Researcher: The target is a PRC-barrel domain-containing protein from Archaea.

Target sequence: MVLELNVTERKDVITKDGKKIGTLIGANVDTKTWTVLTLVVEVFKEVIEDLKIKKSVLKAPKITLKTDIVSVVGDVVQLSVDIKELKDYI

Starting nanobody, numbered sequentially along its chain: QVQLVESGGGLVQAGASLRLSCAASGSSSSKGKLTVGWYRQAPGKQRELVAAITVGDGEINYADSVKGRFTISRDRAKNMVYLQMNSLKPEDTAVYYCNFKMLFMGIRFDSWGQGTQVTVSS

Predicted starting complex, target first:
């Protein structure tokens, strides 16, 4: 079973090539192991078009990212992949 | 996707007891720090901590207003967290919420249940 958790404080998410793609808003957690499966990121409109994500006009666009591409967490979430590679980890 | 679900609320007389339940999955303390707790909110007031238990070290915290009357406990086999509320008072009247807090890679996450009403009549 998967539980969606919310962040208590939003952080910007930055790709390896320095592109700010949006903000971290949550995580999906396996409730049997309490393992974080994916991070949930609310992405900017221009990133949606670059990634060719299907957009809903009624909802903020969200993607899920595999946790293995998180390089460093500080004031921002730094990813270990360039924006061009990002769709492979959604 | 699952939601946190509280149960056990209701209407009781002052001095009575109730036991609230929240489905709380088992935990791996090696993966992160998990805290499960109960908060309450009376009409026109801010949500306040009632009791919390940290998985792993078992640290328990109570609000001063409930110490000695309420007990938080955990049943690992059933993946349940309970709040035993004894000697209930009218000022305990509130919506009670189950809350999970998790720390992962320095990032704080939480989730809230929908709440269960507790009403204590004088």

Modeller: The structures and binding outcomes here are all computed predictions, and none comes from an assay.

Researcher: The first round changes S to L at position 27, in CDR1. What happens?

Modeller: Predicted binding is about the same. Serine only grazes the target's W34, and leucine does no more, so the extra nonpolar bulk appears to find little to rest against. The binder's Q1 also loses its packing against the target's E4. The starting design remains the template.

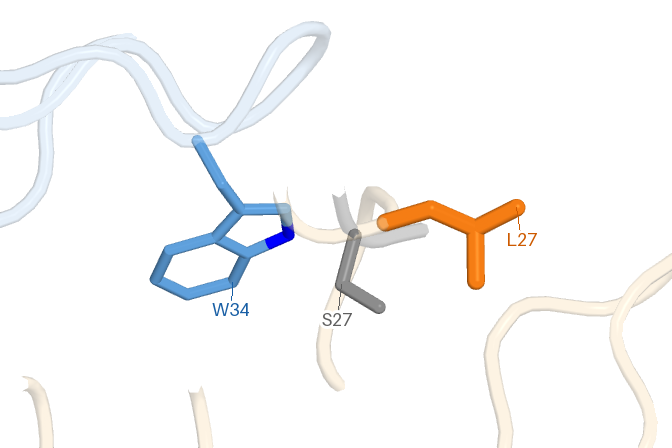
S to L at position 27 beside the target's W34, with the old side chain gray, the new one orange and target residues blue. The close-ups each come from a single predicted structure, whose polar contacts are dashed; the description keeps to bonds found in a majority of the models.

Researcher: What about R to G at position 108, in CDR3?

Modeller: It is predicted to bind about as well as the template. Arginine lies against the target's T8 and hydrogen-bonds to it through the binder's backbone. Glycine gives up the packing but keeps the hydrogen bonds, which suggests that the long, positive side chain contributes little.

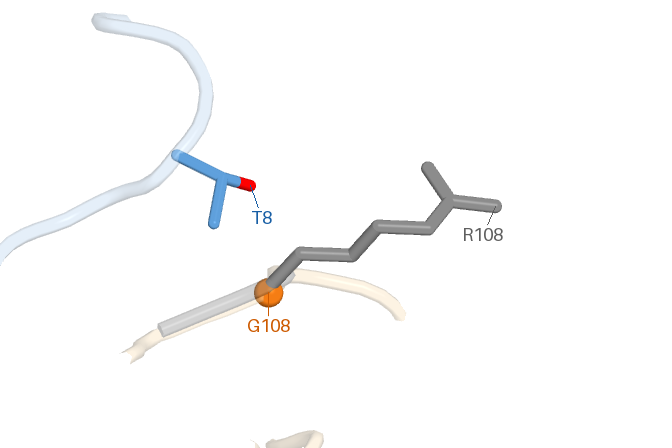
R to G at position 108, with the target's T8.

Researcher: And G to L at position 26, in CDR1?

Modeller: There is no real change in predicted binding. Leucine brushes the target's W34 just as glycine does. A nonpolar side chain generally helps when it becomes buried, and this one stays at the margin of the interface.

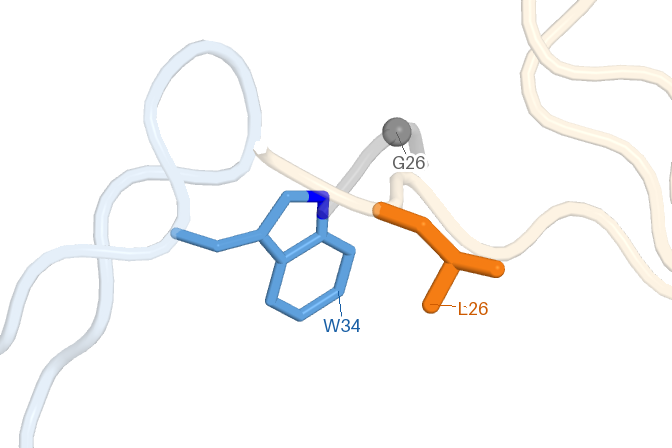
G to L at position 26, next to the target's W34.

Researcher: How does F to W at position 104, in CDR3, fare?

Modeller: It comes out level with the template in predicted binding. Phenylalanine rests on the target's V36 and T67, and the larger tryptophan also reaches L39 and V70. Meanwhile the binder's S25 loses a backbone hydrogen bond to the target's W34. This mostly nonpolar patch seems to accept a bigger ring without any net reward.

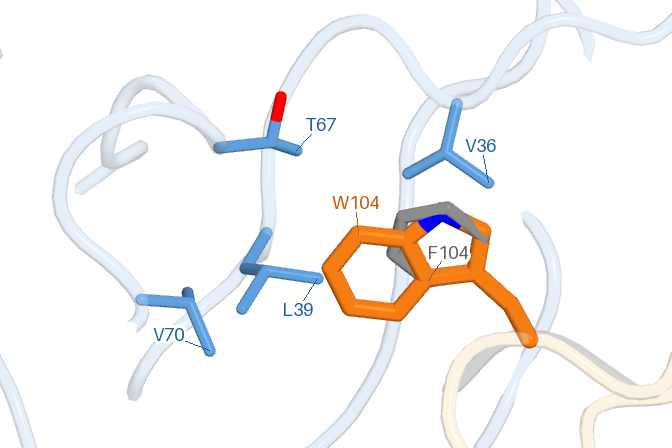
F to W at position 104, among the target's V36, L39, T67 and V70.

Researcher: Next is R to A at position 108.

Modeller: Predicted binding holds steady. Alanine keeps the backbone hydrogen bonds to the target's T8, and even its methyl group is enough to touch that residue. As with glycine, the backbone appears to be doing the work.

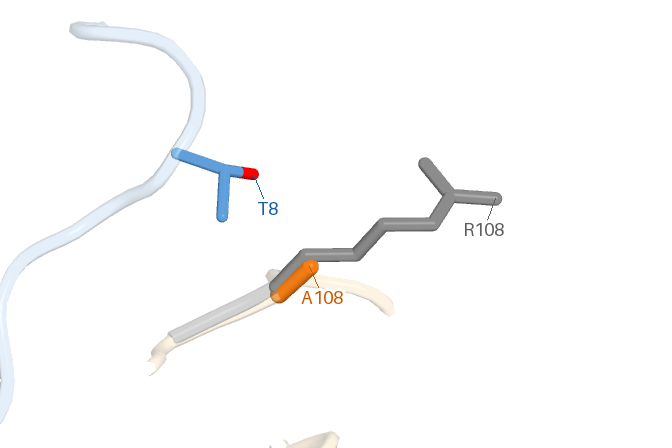
R to A at position 108, beside the target's T8.

Researcher: What does S to I at position 28, in CDR1, do?

Modeller: The variant is predicted to bind much as the template does. Neither residue makes lasting contact with the target. Elsewhere, the binder's L4 picks up the target's L3, while its Q1 loses packing against E4 and its S25 loses the hydrogen bond to W34, with no evident net effect.

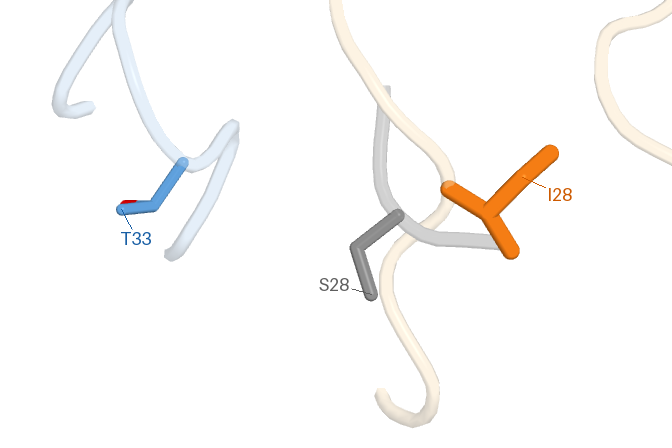
S to I at position 28, with the target's T33.

Researcher: And F to T at position 109, in CDR3?

Modeller: That is predicted to bind far worse. Phenylalanine sits against the target's L5, N6, V7, G26 and A27, a largely nonpolar stretch of strand surface where the small glycine and alanine plausibly leave room for a ring. With threonine, the binder has no reliable placement, so there are no new contacts to read. A short, polar side chain probably cannot fill that space.

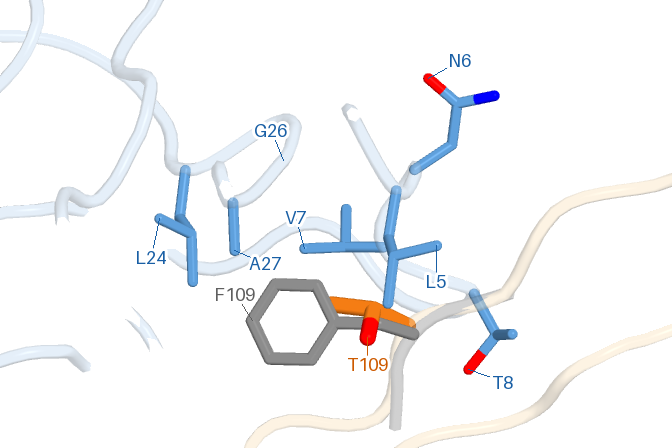
F to T at position 109, with the target's L5, N6, V7, G26 and A27.

Researcher: What comes of F to L at position 104?

Modeller: The binder is predicted to bind worse. Leucine keeps the target's V36 but lets go of T67. The binder's M105 also moves onto V36, but its S25 and L34 lose their contacts with the target's W34, and the backbone hydrogen bond between the binder's V2 and the target's V2 disappears. Since tryptophan is tolerated, the position seems to need the reach of an aromatic ring.

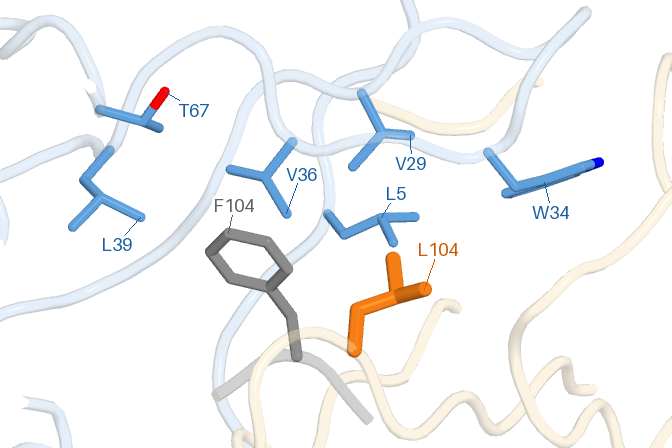
F to L at position 104, near the target's V36, L39 and T67.

Researcher: Now F to V at position 109?

Modeller: Worse binding is predicted, though the drop is smaller than with threonine. Valine still touches the target's L5, N6 and V7 but falls short of G26 and A27. The binder's I107 gains the target's L39, while its V2 and R108 each lose some hydrogen bonding. Valine and threonine are similar in size, so being nonpolar appears to preserve part of the fit, and the ring's bulk to supply the rest.

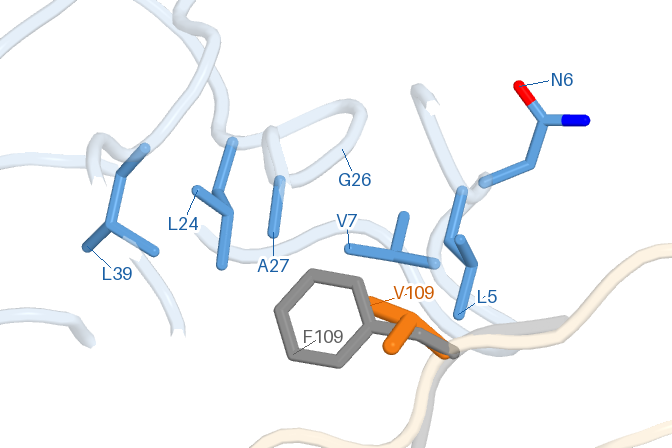
F to V at position 109, with the target's L5, N6, V7, G26 and A27.

Researcher: What about D to S at position 110, in CDR3?

Modeller: The edit leaves predicted binding essentially unchanged. Aspartate's backbone hydrogen-bonds to the backbone of the target's N6, as neighbouring strands do, and serine keeps that bond. The negative charge looks dispensable.

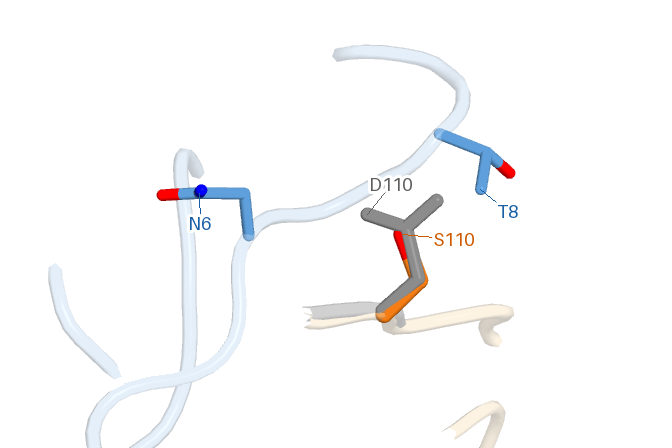
D to S at position 110, with the target's N6 and T8.

Researcher: How does F to H at position 109 turn out?

Modeller: It is predicted to bind much worse, and the model cannot settle on a trustworthy complex. Histidine is aromatic, but its ring is smaller and carries nitrogens that need hydrogen-bond partners. The surface around the target's L5, V7 and A27 probably offers few. Together with threonine and valine, this points to a need for both size and nonpolar character.

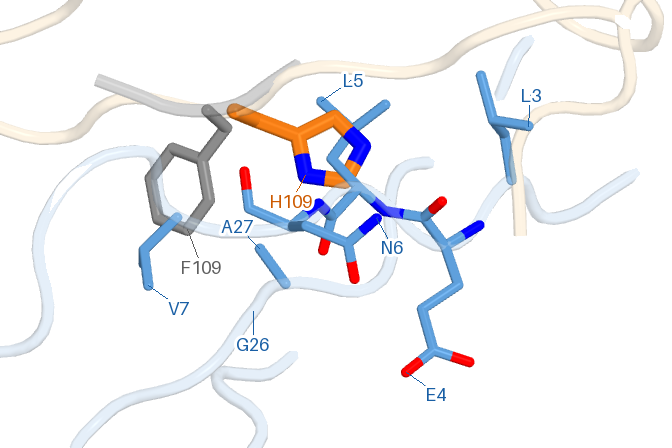
F to H at position 109, with the variant laid onto the earlier design's pose near the target's L5, N6, V7, G26 and A27.

Researcher: And S to M at position 27?

Modeller: Predicted binding stays where it is. The longer, flexible methionine skims the target's T31 as well as W34, but makes firm contact with neither. Like leucine, it seems too peripheral to matter.

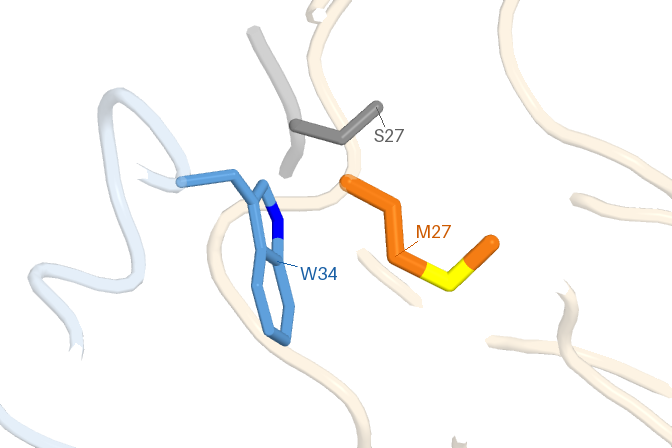
S to M at position 27 near the target's W34, with the old binder laid onto the new pose.

Researcher: What does S to Q at position 28 give?

Modeller: No appreciable difference in binding is predicted. Glutamine has an amide that could form hydrogen bonds, but like serine it finds no steady partner on the target.

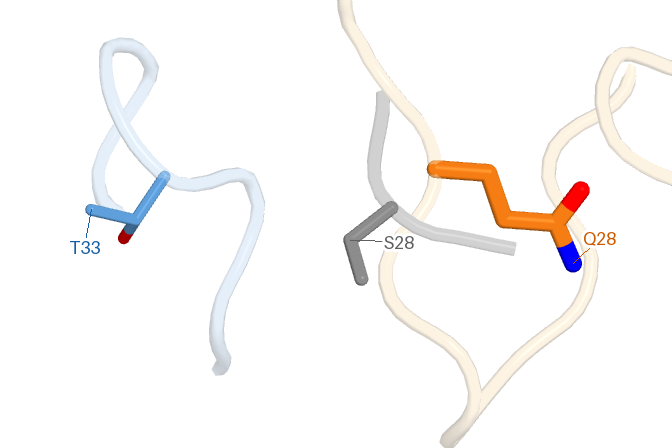
S to Q at position 28, with the target's T33.

Researcher: And S to N at position 28?

Modeller: That is also predicted to bind on a par with the template. The shorter amide makes no consistent contact either. Nonpolar and polar replacements fare alike here, as one would expect for a residue outside the interface.

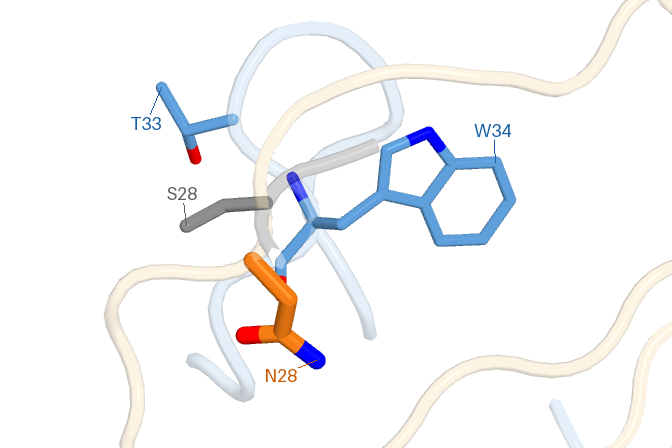
S to N at position 28, with the target's T33 and W34.

Researcher: What happens with R to Y at position 108?

Modeller: It is predicted to bind neither better nor worse. Tyrosine lies against the target's T8 and keeps the backbone hydrogen bonds, just as arginine does. Its ring adds no new interaction, so side-chain size alone seems unimportant here.

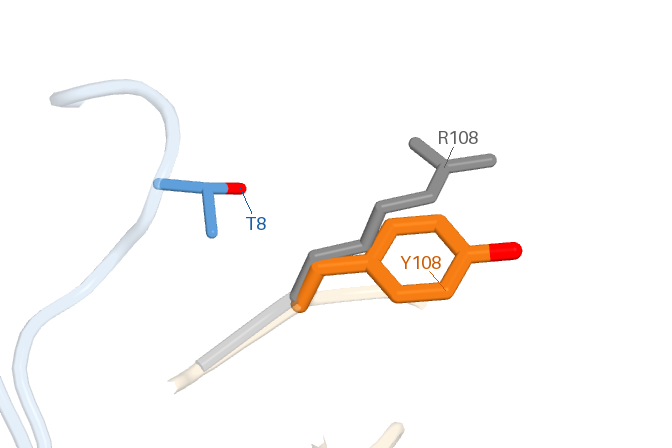
R to Y at position 108, beside the target's T8.

Researcher: How about S to K at position 111, in CDR3?

Modeller: The prediction is for similar binding. Serine lightly touches the target's L3, E4 and L5, whereas lysine settles against L3 and L5, presumably through its carbon chain, and forms no salt bridge with E4. The binder's Q1 loses packing against E4 and its V2 loses the backbone bond to the target's V2, which may cancel any gain.

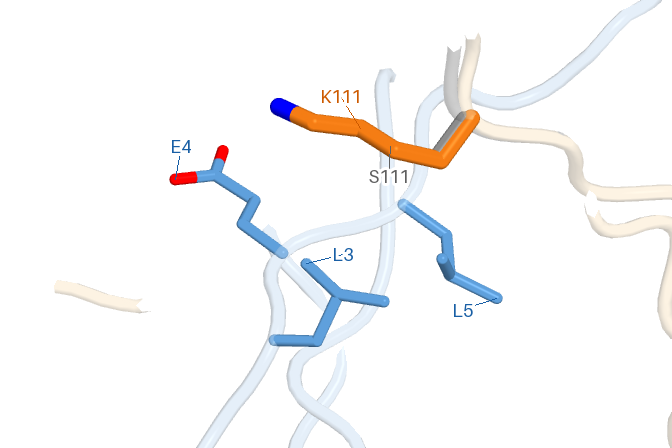
S to K at position 111, with the target's L3, E4 and L5.

Researcher: Next, D to P at position 110?

Modeller: Far worse binding is predicted, and no dependable binding arrangement emerges. Aspartate and serine both pair their backbone with the target's N6. Proline has no backbone NH to donate and restricts the chain's shape, so it probably disrupts this pairing and may displace the binder's neighbouring F109.

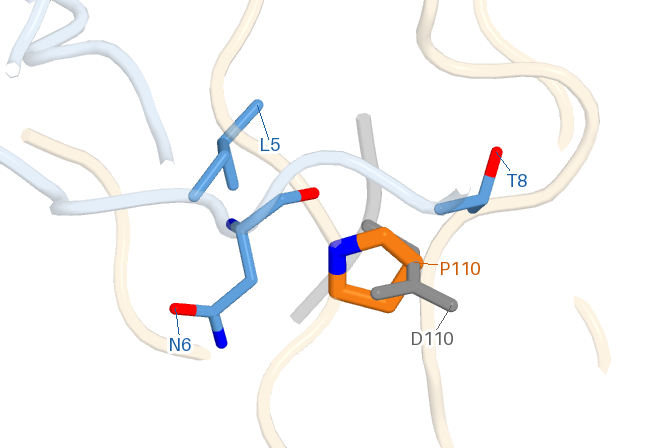
D to P at position 110, with the variant laid onto the earlier design's pose near the target's L5, N6 and T8.

Researcher: What does R to E at position 108 do?

Modeller: This variant is predicted to bind better. Glutamate keeps the packing and backbone hydrogen bonds with the target's T8 and adds a hydrogen bond from its side chain, a carboxylate being a good acceptor for a threonine. Glycine, alanine and tyrosine all remove the positive charge without benefit, so the new bond is the likelier explanation. The binder's Q1 loses packing against the target's E4, as it does in several neutral rounds. The design with E108 becomes the template.

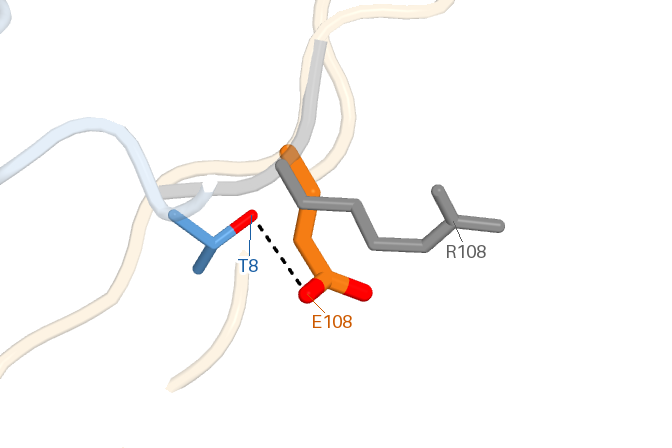
R to E at position 108, beside the target's T8.

Researcher: On that template, what about L to V at position 34, in CDR1?

Modeller: Better binding is predicted, and the edit is kept. Although the binder's L34 touches the target's W34 in the starting design, it has no steady target contact in this template, and neither does valine. The binder's S27 and M102 actually lose contact with W34. The contacts do not explain the improvement.

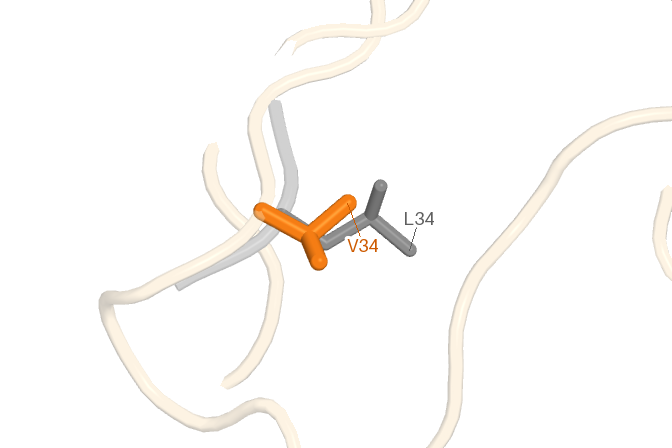
L to V at position 34, with no target residue close enough to be drawn.

Researcher: Which design is best overall?

Modeller: The one combining R to E at position 108 with L to V at position 34. It is predicted to bind far better than the starting design, though its modelled interface carries only moderate confidence.

Final sequence: QVQLVESGGGLVQAGASLRLSCAASGSSSSKGKVTVGWYRQAPGKQRELVAAITVGDGEINYADSVKGRFTISRDRAKNMVYLQMNSLKPEDTAVYYCNFKMLFMGIEFDSWGQGTQVTVSS

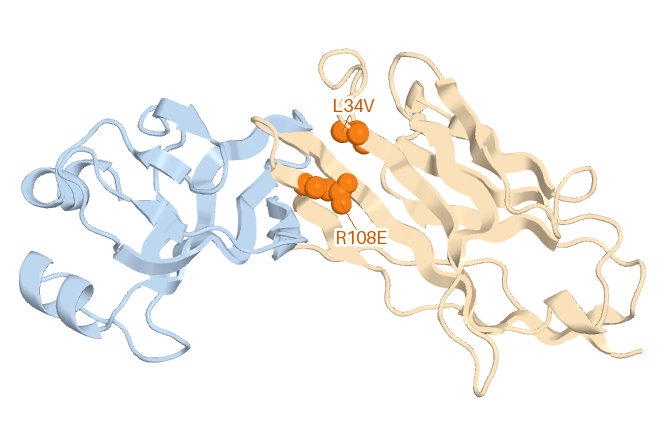
The whole final complex, with the target pale blue, the binder pale orange and the side chains that differ from the start as orange spheres.

Researcher: So what does this target want from a binder?

Modeller: The predictions favor a CDR3 that covers the target's nonpolar strand surface and pairs with its backbone. Position 109 is best served by phenylalanine, large and nonpolar, against the target's L5, V7, G26 and A27. Position 104 favors an aromatic ring, phenylalanine or tryptophan, near the target's V36 and T67. Positions 108 and 110 need backbones able to hydrogen-bond with the target's T8 and N6, and glutamate at 108 adds a side-chain bond to T8.

The binder's F100, M102, M105 and I107 extend the nonpolar contact, and its Q1, V2 and L4 meet the target's N-terminus, though none of these is varied here. Valine is favored over leucine at position 34 for reasons that remain unclear, while the edits at 26, 27, 28 and 111 bring no predicted gain. The predictions argue against smaller or polar residues at 109, leucine at 104 and proline at 110.